# Side-chain replacements in a minibinder against a bacterial CinA domain protein

Target, the CinA domain protein: MSAYPTIPDDVTLLEFARQTGQTLKNNGLKLVSAESCTGGWIGQIVTAISGSSAWYDCGFISYSNLSKQQLLRVQPQTLTQFGAVSEQIAREMAQGALTMSQAQVAVSVTGIAGPTGGSTEKPVGTVCFAWILENSSTTAANSKTCRFRGDREAIRRQSVATALQGILELLKNATSLSLA

Starting minibinder: SSVEEDVAELRRIVEEAGGPGEPEDEAGLEQMEEAIRANSPEFLKQAELVIAYLRENGLDELARRLEALARRRQ

Here is the predicted structure of the unmutated complex.
Amino acid sequence: MSAYPTIPDDVTLLEFARQTGQTLKNNGLKLVSAESCTGGWIGQIVTAISGSSAWYDCGFISYSNLSKQQLLRVQPQTLTQFGAVSEQIAREMAQGALTMSQAQVAVSVTGIAGPTGGSTEKPVGTVCFAWILENSSTTAANSKTCRFRGDREAIRRQSVATALQGILELLKNATSLSLA
Amino acid sequence: SSVEEDVAELRRIVEEAGGPGEPEDEAGLEQMEEAIRANSPEFLKQAELVIAYLRENGLDELARRLEALARRRQ
């Protein structure tokens, strides 16, 4: 059997979305998403959950580099230095999403879903994430670079799953540190 | 095939493979198109990466079409 990770199906994505929403709701937190390569899929899957307005504030689909700058205050120099697919940009996207919303938790996703746009250094399947929790008493953050396999749809699907799981991980660690 | 016929074929292959999508993907395709027009060896380097992607994902017909295009541009 291949060591490749299992590509999540729709049922799995919905289950991650339900868990994410329940956890956010239980902690009185709202989510904002900032998406590039996933094209709005995170927003779609979370809003498919009944009652999601209690824990989901809004989403940004910052597909172009200009929209990242204008909507999320991503810095032009960071784009020039690290490229749009970088943890540096993912962190700026997540912070911008928090600043421009009413949420306390942000997730950002930027990547190369292919079939073109890859390089030796950042092959097709390279996807960068950032997560930030920020409220009056707690600040937590994480970022991550993944190398997903599969076609464009599979890379995007794995990205949605990783984004949702990362929210759960961020909140689990913050709960251990006594959320306010 | 003319240069513009080869450029159009490249775009068709990428579209049938599900692209182009995000700005990095679109920029990659545009760079390959320019490389064909300039008769640049960069096209062959980039085509190799896309061919590997196509083969890994079971898109062998598209991979063969891109390989044929790459041979025409050598």
């Amino acid at each position: 059997m291949s060591a490749y990770p299992t590509i999540p199906d729709d049922v799995t994505l919905l289950e991650f979305a339900r868990q994410t929403g329940q956890t956010l709701k239980n902690n009185g937190l709202k989510l904002v998403s900032a998406e590039s390569c996933t094209g709005g899929w995170i927003g779609q899957i979370v809003t498919a959950i009944s009652g999601s307005s209690a824990w989901y504030d809004c989403g940004f689909i910052s597909y172009s580099n200009l929209s990242k700058q204008q909507l999320l205050r991503v810095q032009p120099q960071t784009l020039t230095q690290f490229g749009a697919v970088s943890e540096q940009i993912a962190r700026e996207m997540a912070q911008g999403a928090l600043t421009m919303s009413q949420a306390q938790v942000a997730v950002s996703v930027t990547g190369i879903a292919g079939p073109t746009g890859g390089s030796t250094e950042k092959p097709v399947g390279t996807v960068c994430f950032a997560w930030i929790l920020e409220n009056s008493s707690t600040t937590a953050a994480n970022s991550k670079t993944c190398r997903f396999r599969g076609d464009r749809e599979a890379i995007r699907r794995q990205s949605v799953a990783t984004a949702l799981q990362g929210i759960l991980e961020l909140l689990k660690n913050a709960t251990s540190l006594s959320l306010a | 095939s003319s240069v513009e016929e080869d450029v159009a074929e490249l775009r068709r292959i990428v579209e049938e493979a599900g692209g182009p999508g995000e700005p990095e993907d679109e920029a990659g395709l545009e760079q390959m198109e320019e490389a064909i027009r300039a008769n640049s060896p960069e096209f062959l380097k980039q085509a190799e990466l896309v061919i590997a992607y196509l083969r890994e994902n079971g898109l062998d017909e598209l991979a063969r079409r891109l390989e044929a295009l790459a041979r025409r541009r050598q």

All structures and effects described here are a model's predictions, plausible but untested by experiment.

## Round 1: Gln46→Asn/Asn57→Arg

Q: In binder helix 3, Gln46 grazes target Gly118, and Asn57 hydrogen-bonds to the backbone of target Gly150 and Asp151. Would these replacements be expected to mature affinity?

A: No, predicted affinity erodes sharply from the starting design, which remains the current lead. No reliable binding pose emerges. Arginine may be too long to reproduce asparagine's backbone bonds, though either replacement could be responsible.

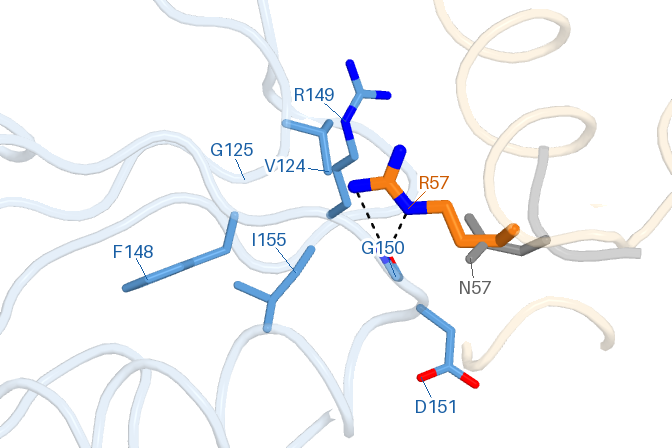
Asn57→Arg near target Arg149, Gly150 and Asp151, with the old side chain gray, the new one orange and target residues blue. The close-ups each come from a single predicted structure, whose polar contacts are dashed; the discussion ignores those that don't recur across predictions.

## Round 2: Ala17→Leu

Q: Ala17, in binder helix 1, rests against target Pro115. Is predicted binding tighter or looser with leucine?

A: Much looser, and the binder's placement becomes uncertain. Leucine suits proline chemically, so the likelier problem is size: the gap may only fit something as small as a methyl group.

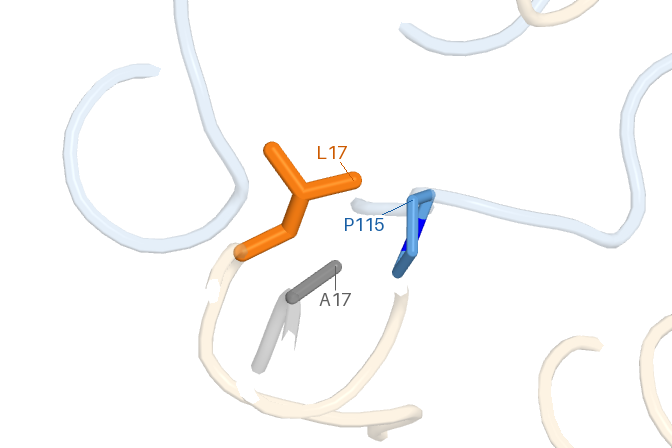
Ala17→Leu beside target Pro115.

## Round 3: Val14→Ile/Glu24→Tyr

Q: Binder Val14 (helix 1) touches target Thr116, and binder Glu24 (helix 2) touches target Val85. Should I prioritize this pair for making?

A: No, predicted binding falls steeply, with no dependable pose. Both side chains grow, so crowding at either site is plausible.

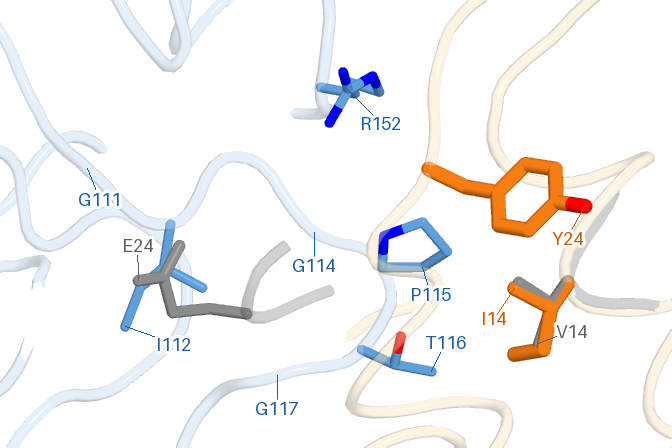
Val14→Ile/Glu24→Tyr overlaid on the earlier pose, near target Gly114, Pro115 and Thr116.

## Round 4: Asp25→Thr/Gln31→Glu

Q: In binder helix 2, Asp25 lies against target Gly114 and Thr116, hydrogen-bonds to Thr116 and forms a salt bridge with target Arg152. Binder Gln31 has no lasting target contact. Would this count as affinity maturation in the model?

A: Yes, predicted affinity improves, making this the current lead. Neither new residue holds a steady contact. However, binder Glu22 now reaches target Cys37, and binder Glu24 gains a salt bridge to target Lys68 and packing on target Ala84. Binder Asn57 loses its hydrogen bond to target Gly150. The binder may settle more favorably overall, but neither replacement can be credited alone.

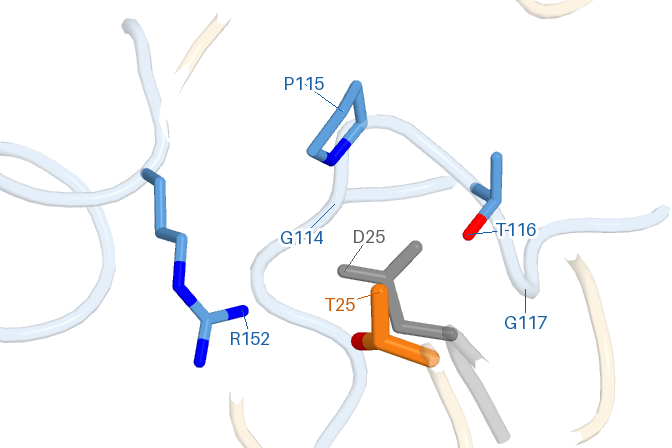
Asp25→Thr near target Gly114, Thr116 and Arg152.

## Round 5: Val14→Pro/Gly19→Tyr

Q: Binder Val14 touches target Thr116, while Gly19, in the binder's first loop, brushes target Pro115 and Arg152. Tighter or looser in the prediction?

A: Far looser, without a credible pose. Proline can disrupt a helix, and tyrosine adds bulk where glycine may let the chain turn close to the target.

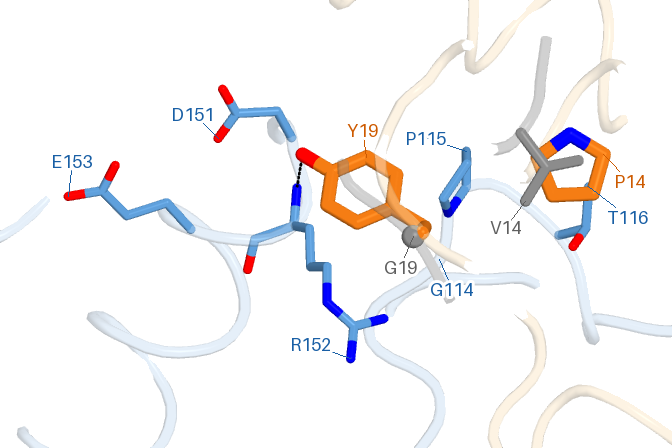
Val14→Pro/Gly19→Tyr near target Pro115, Thr116 and Arg152.

## Round 6: Glu24→Ile/Tyr53→Met/Asn57→Ser

Q: Binder Glu24 contacts target Lys68 and Ala84. In binder helix 3, Tyr53 lies against target Pro115, Val124 and Asp151 and hydrogen-bonds to the backbone of target Arg152, while Asn57 bonds to the Asp151 backbone. Does this variant deserve priority?

A: No, predicted binding drops heavily and the pose is unresolved. Losing a charge and a hydroxyl while shortening a hydrogen-bonding side chain probably removes too much at once.

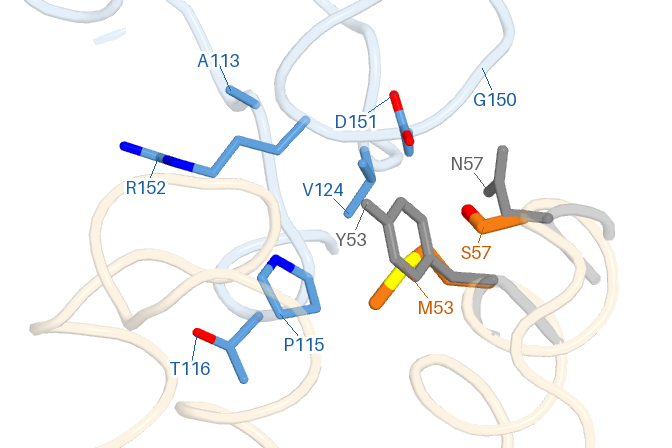
Tyr53→Met/Asn57→Ser overlaid on the earlier pose, near target Pro115, Val124, Asp151 and Arg152.

## Round 7: Glu22→Phe

Q: Binder loop residue Glu22 touches target Cys37, hydrogen-bonds to the backbone of target Ala113 and forms a salt bridge with target Arg152. Would phenylalanine be expected to mature affinity?

A: No, predicted affinity erodes severely, and the model cannot place the binder with confidence. A bulky nonpolar ring can supply neither polar interaction, which suggests that the carboxylate anchors this loop.

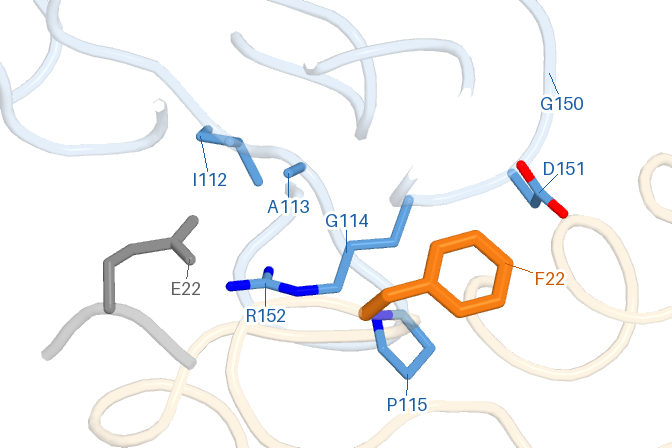
Glu22→Phe overlaid on the earlier pose, near target Ala113 and Arg152.

## Round 8: Glu22→Gln/Pro23→Glu

Q: Binder Glu22 pairs with target Arg152, and Pro23, opening binder helix 2, rests on target Tyr63. Is modelled binding tighter or looser after both replacements?

A: Much looser, with no trustworthy pose. Glutamine keeps glutamate's shape but not its charge, and losing proline removes a rigid ring beside the target tyrosine. Either loss could explain the result.

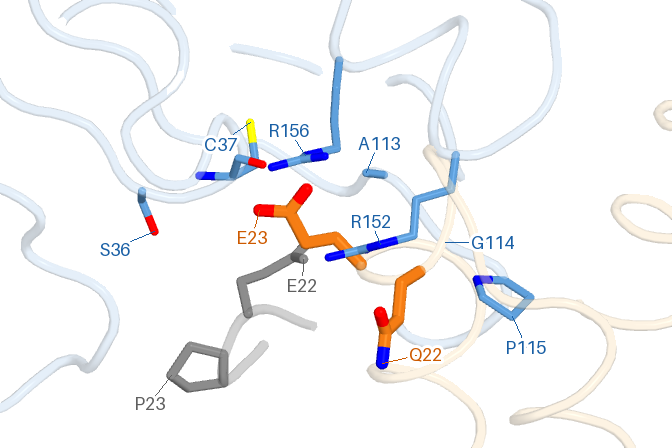
Glu22→Gln/Pro23→Glu overlaid on the earlier pose, near target Cys37, Ala113 and Arg152.

## Round 9: Tyr53→His

Q: Binder Tyr53 packs against target Pro115, Val124 and Asp151 and hydrogen-bonds to the backbone of target Arg152. Should I prioritize histidine here?

A: No, predicted binding falls, though less drastically than in the previous round. His53 still touches target Pro115 and Val124 but loses Asp151 and the Arg152 bond. The smaller ring apparently preserves some packing while lacking tyrosine's reach.

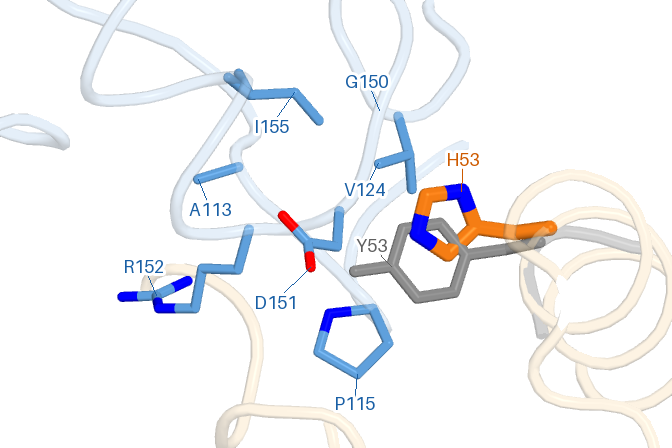
Tyr53→His among target Pro115, Val124, Asp151 and Arg152.

## Round 10: Val14→Asn/Pro23→Glu

Q: Binder Val14 and Pro23 sit against target Thr116 and Tyr63, respectively. Would these replacements mature predicted affinity?

A: No, it erodes greatly, and no clear pose remains. Both nonpolar contacts turn polar. Pro23→Glu has now appeared in two large predicted losses, which casts suspicion on it without isolating it.

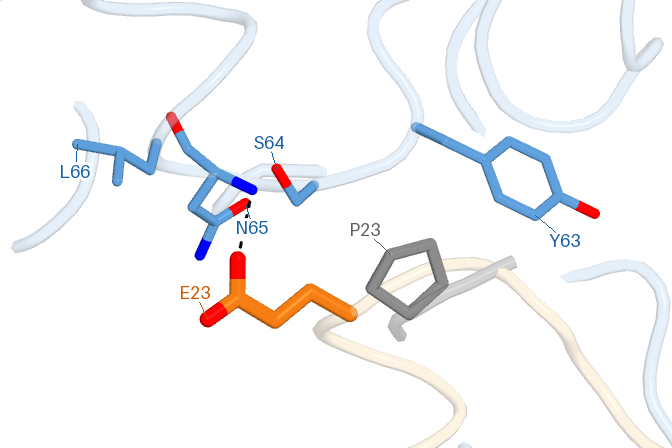
Pro23→Glu near target Tyr63, Ser64 and Asn65.

## Round 11: Ala27→Glu

Q: Ala27, in binder helix 2, has no persistent target contact. Is binding predicted to tighten or loosen with glutamate?

A: To tighten, and this becomes the current lead. Glu27 makes no steady contact either. Elsewhere, binder Val14 gains packing on target Pro115, and binder Thr25 on target Gly114. Binder Glu24 trades target Lys68 and Ala84 for Val85. The effect seems indirect, perhaps because a negative charge near the start of a helix stabilizes it.

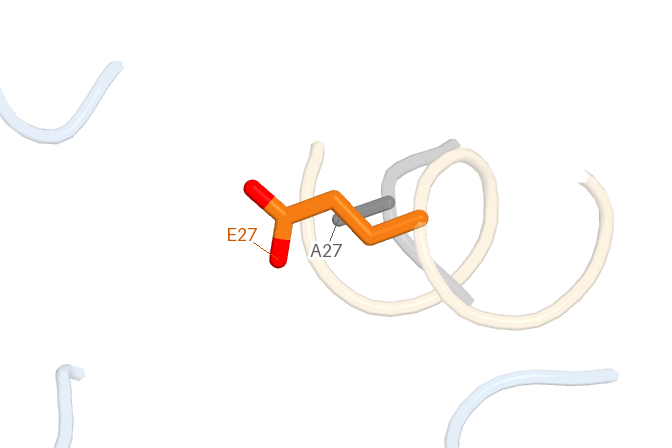
Ala27→Glu, with no target residue close enough to be drawn.

## Round 12: Glu22→Tyr/Leu29→Tyr

Q: Binder Glu22 engages target Cys37, Tyr63, Ala113 and Arg152, while Leu29, in binder helix 2, leans on target Thr116. Is the double tyrosine variant worth prioritizing?

A: No, predicted binding plunges and the pose becomes doubtful. Like phenylalanine and glutamine, tyrosine lacks the charge to pair with target Arg152. Added bulk at binder position 29 may also contribute.

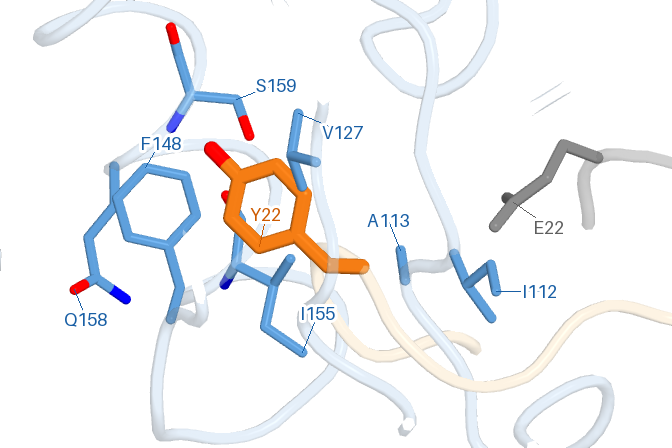
Glu22→Tyr overlaid on the earlier pose, near target Ile112, Ala113 and Ile155.

## Round 13: Leu29→His/Met32→His

Q: In binder helix 2, Leu29 packs against target Thr116 and Met32 just skims it. Would two histidines be expected to mature affinity?

A: No, predicted affinity erodes badly, leaving no convincing pose. Polar rings may fit poorly where nonpolar chains meet the threonine, or may disturb the binder's own packing.

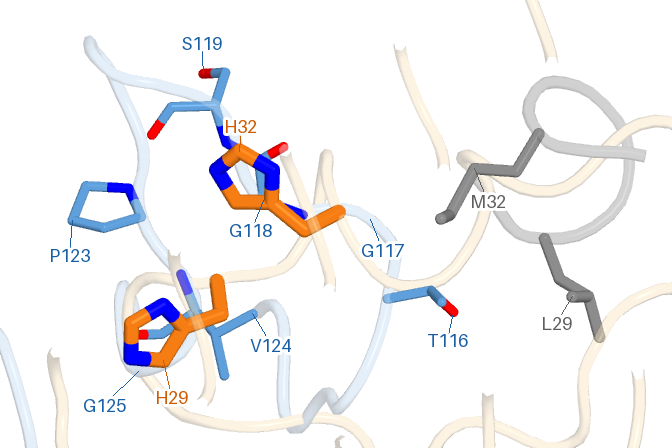
Leu29→His/Met32→His overlaid on the earlier pose, near target Thr116, Gly117 and Gly118.

## Round 14: Gly19→Leu/Gly28→Arg

Q: Binder Gly19 lightly touches target Gly114, Pro115 and Arg152. Gly28, in binder helix 2, grazes target Thr116 and Gly117. Tighter or looser, according to the model?

A: Far looser, with the binder's position unsettled. These faint contacts may mark places where the backbones pass too closely to admit large side chains.

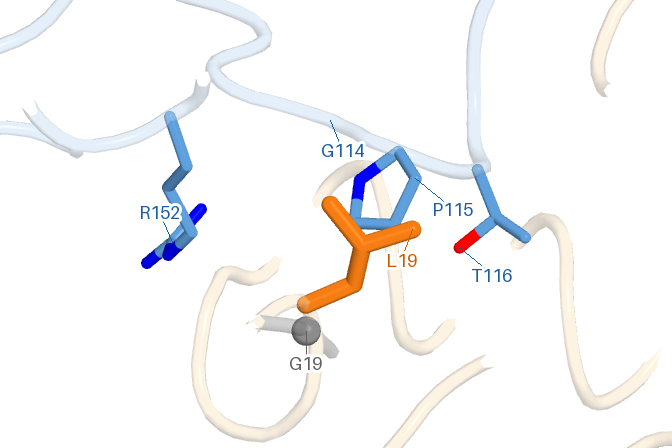
Gly19→Leu overlaid on the earlier pose, near target Gly114, Pro115 and Arg152.

## Round 15: Leu49→Phe/Leu59→Gln/Arg64→Glu

Q: Leu49, in binder helix 3, touches target Ser119. Binder Leu59 (a loop) and Arg64 (helix 4) make no steady target contact. Should I prioritize this combination?

A: Yes, predicted binding rises, and it becomes the current lead. Phe49 keeps the contact with target Ser119, while Gln59 and Glu64 stay off the interface. A broader ring might cover the serine better, but the contacts do not explain the gain or reveal which replacement matters.

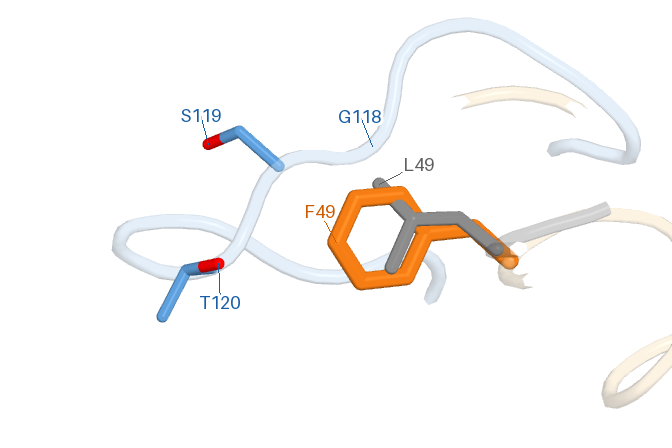
Leu49→Phe beside target Gly118, Ser119 and Thr120.

## Round 16: Glu24→Asn/Gln46→Tyr/Tyr53→Leu

Q: Binder Glu24 touches target Val85, binder Gln46 has no lasting contact, and binder Tyr53 spans target Pro115, Val124, Asp151 and Arg152. Would this be affinity-maturing in the prediction?

A: No, predicted affinity erodes sharply and no firm pose is found. Leucine cannot make tyrosine's side-chain hydrogen bond, consistent with the histidine and methionine variants, although the other replacements may share the blame.

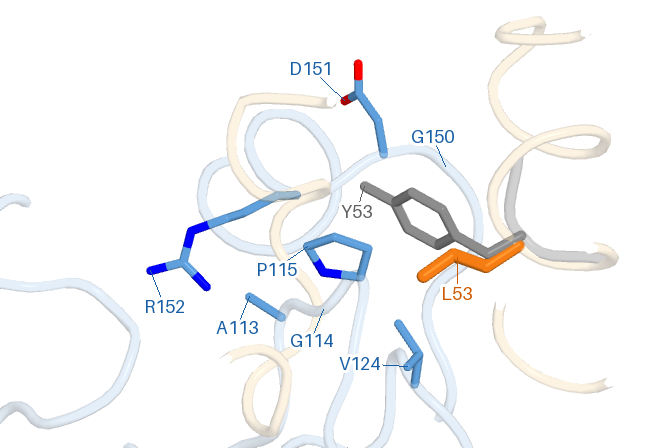
Tyr53→Leu overlaid on the earlier pose, near target Pro115, Val124 and Arg152.

## Round 17: Gly18→Arg/Glu56→His

Q: Binder loop residue Gly18 brushes target Pro115 and Arg152, while Glu56, in binder helix 3, holds no steady contact. Is predicted binding tighter or looser?

A: Much looser, with no reliable pose. The new arginine could strain the turn or repel target Arg152, though an effect of histidine cannot be excluded.

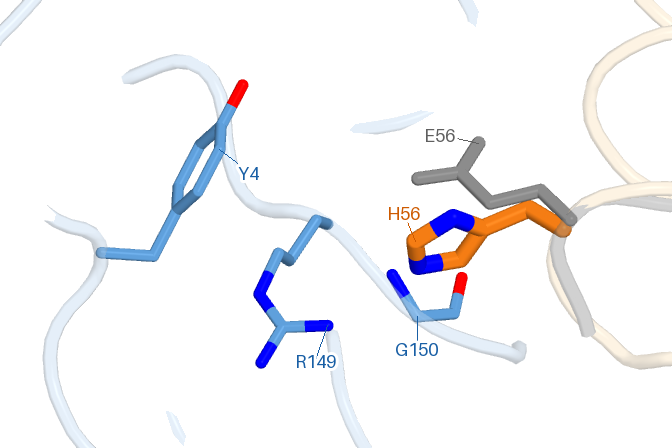
Gly18→Arg/Glu56→His is shown at position 56, near target Tyr4, Arg149 and Gly150.

## The final design

The best design comes from round 15 and carries Asp25→Thr/Ala27→Glu/Gln31→Glu/Leu49→Phe/Leu59→Gln/Arg64→Glu. It is predicted to bind far better than the start, with a confidently modelled interface.

Final sequence: SSVEEDVAELRRIVEEAGGPGEPETEEGLEEMEEAIRANSPEFLKQAEFVIAYLRENGQDELAERLEALARRRQ

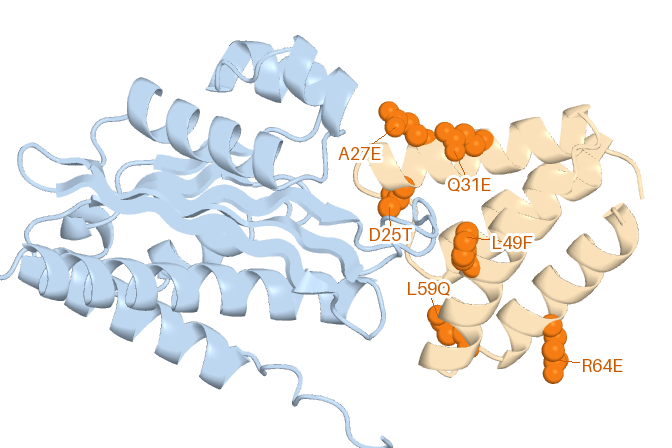
The whole final complex, with the target pale blue, the binder pale orange and side chains that differ from the start as orange spheres.

## What this target wants from a binder

The predictions favor two anchors around target Arg152. One is glutamate at binder position 22, which pairs with that arginine and hydrogen-bonds to target Tyr63 and Ala113. The other is tyrosine at binder position 53, which covers target Pro115 and Val124 and reaches the Arg152 backbone. Binder Asn57 adds hydrogen bonds to the backbone of target Gly150 and Asp151.

Along the target loop from Gly114 to Ser119, the predictions favor a close, mostly nonpolar fit. Binder Ala17 meets Pro115, binder Val14, Thr25 and Leu29 meet Thr116, and binder Phe49 meets Ser119. Binder Pro23 and Glu24 extend the interface to target Tyr63 and Val85. Apart from positions 17, 22 and 53, these preferences rest on combined replacements and are less certain.

The predictions argue against enlarging binder Ala17, removing the charge at position 22 or shortening Tyr53, and more tentatively against bulky replacements for binder Gly18, Gly19 and Gly28. Every predicted gain includes a new glutamate outside the direct contacts, so such positions are worth exploring while the anchors stay intact.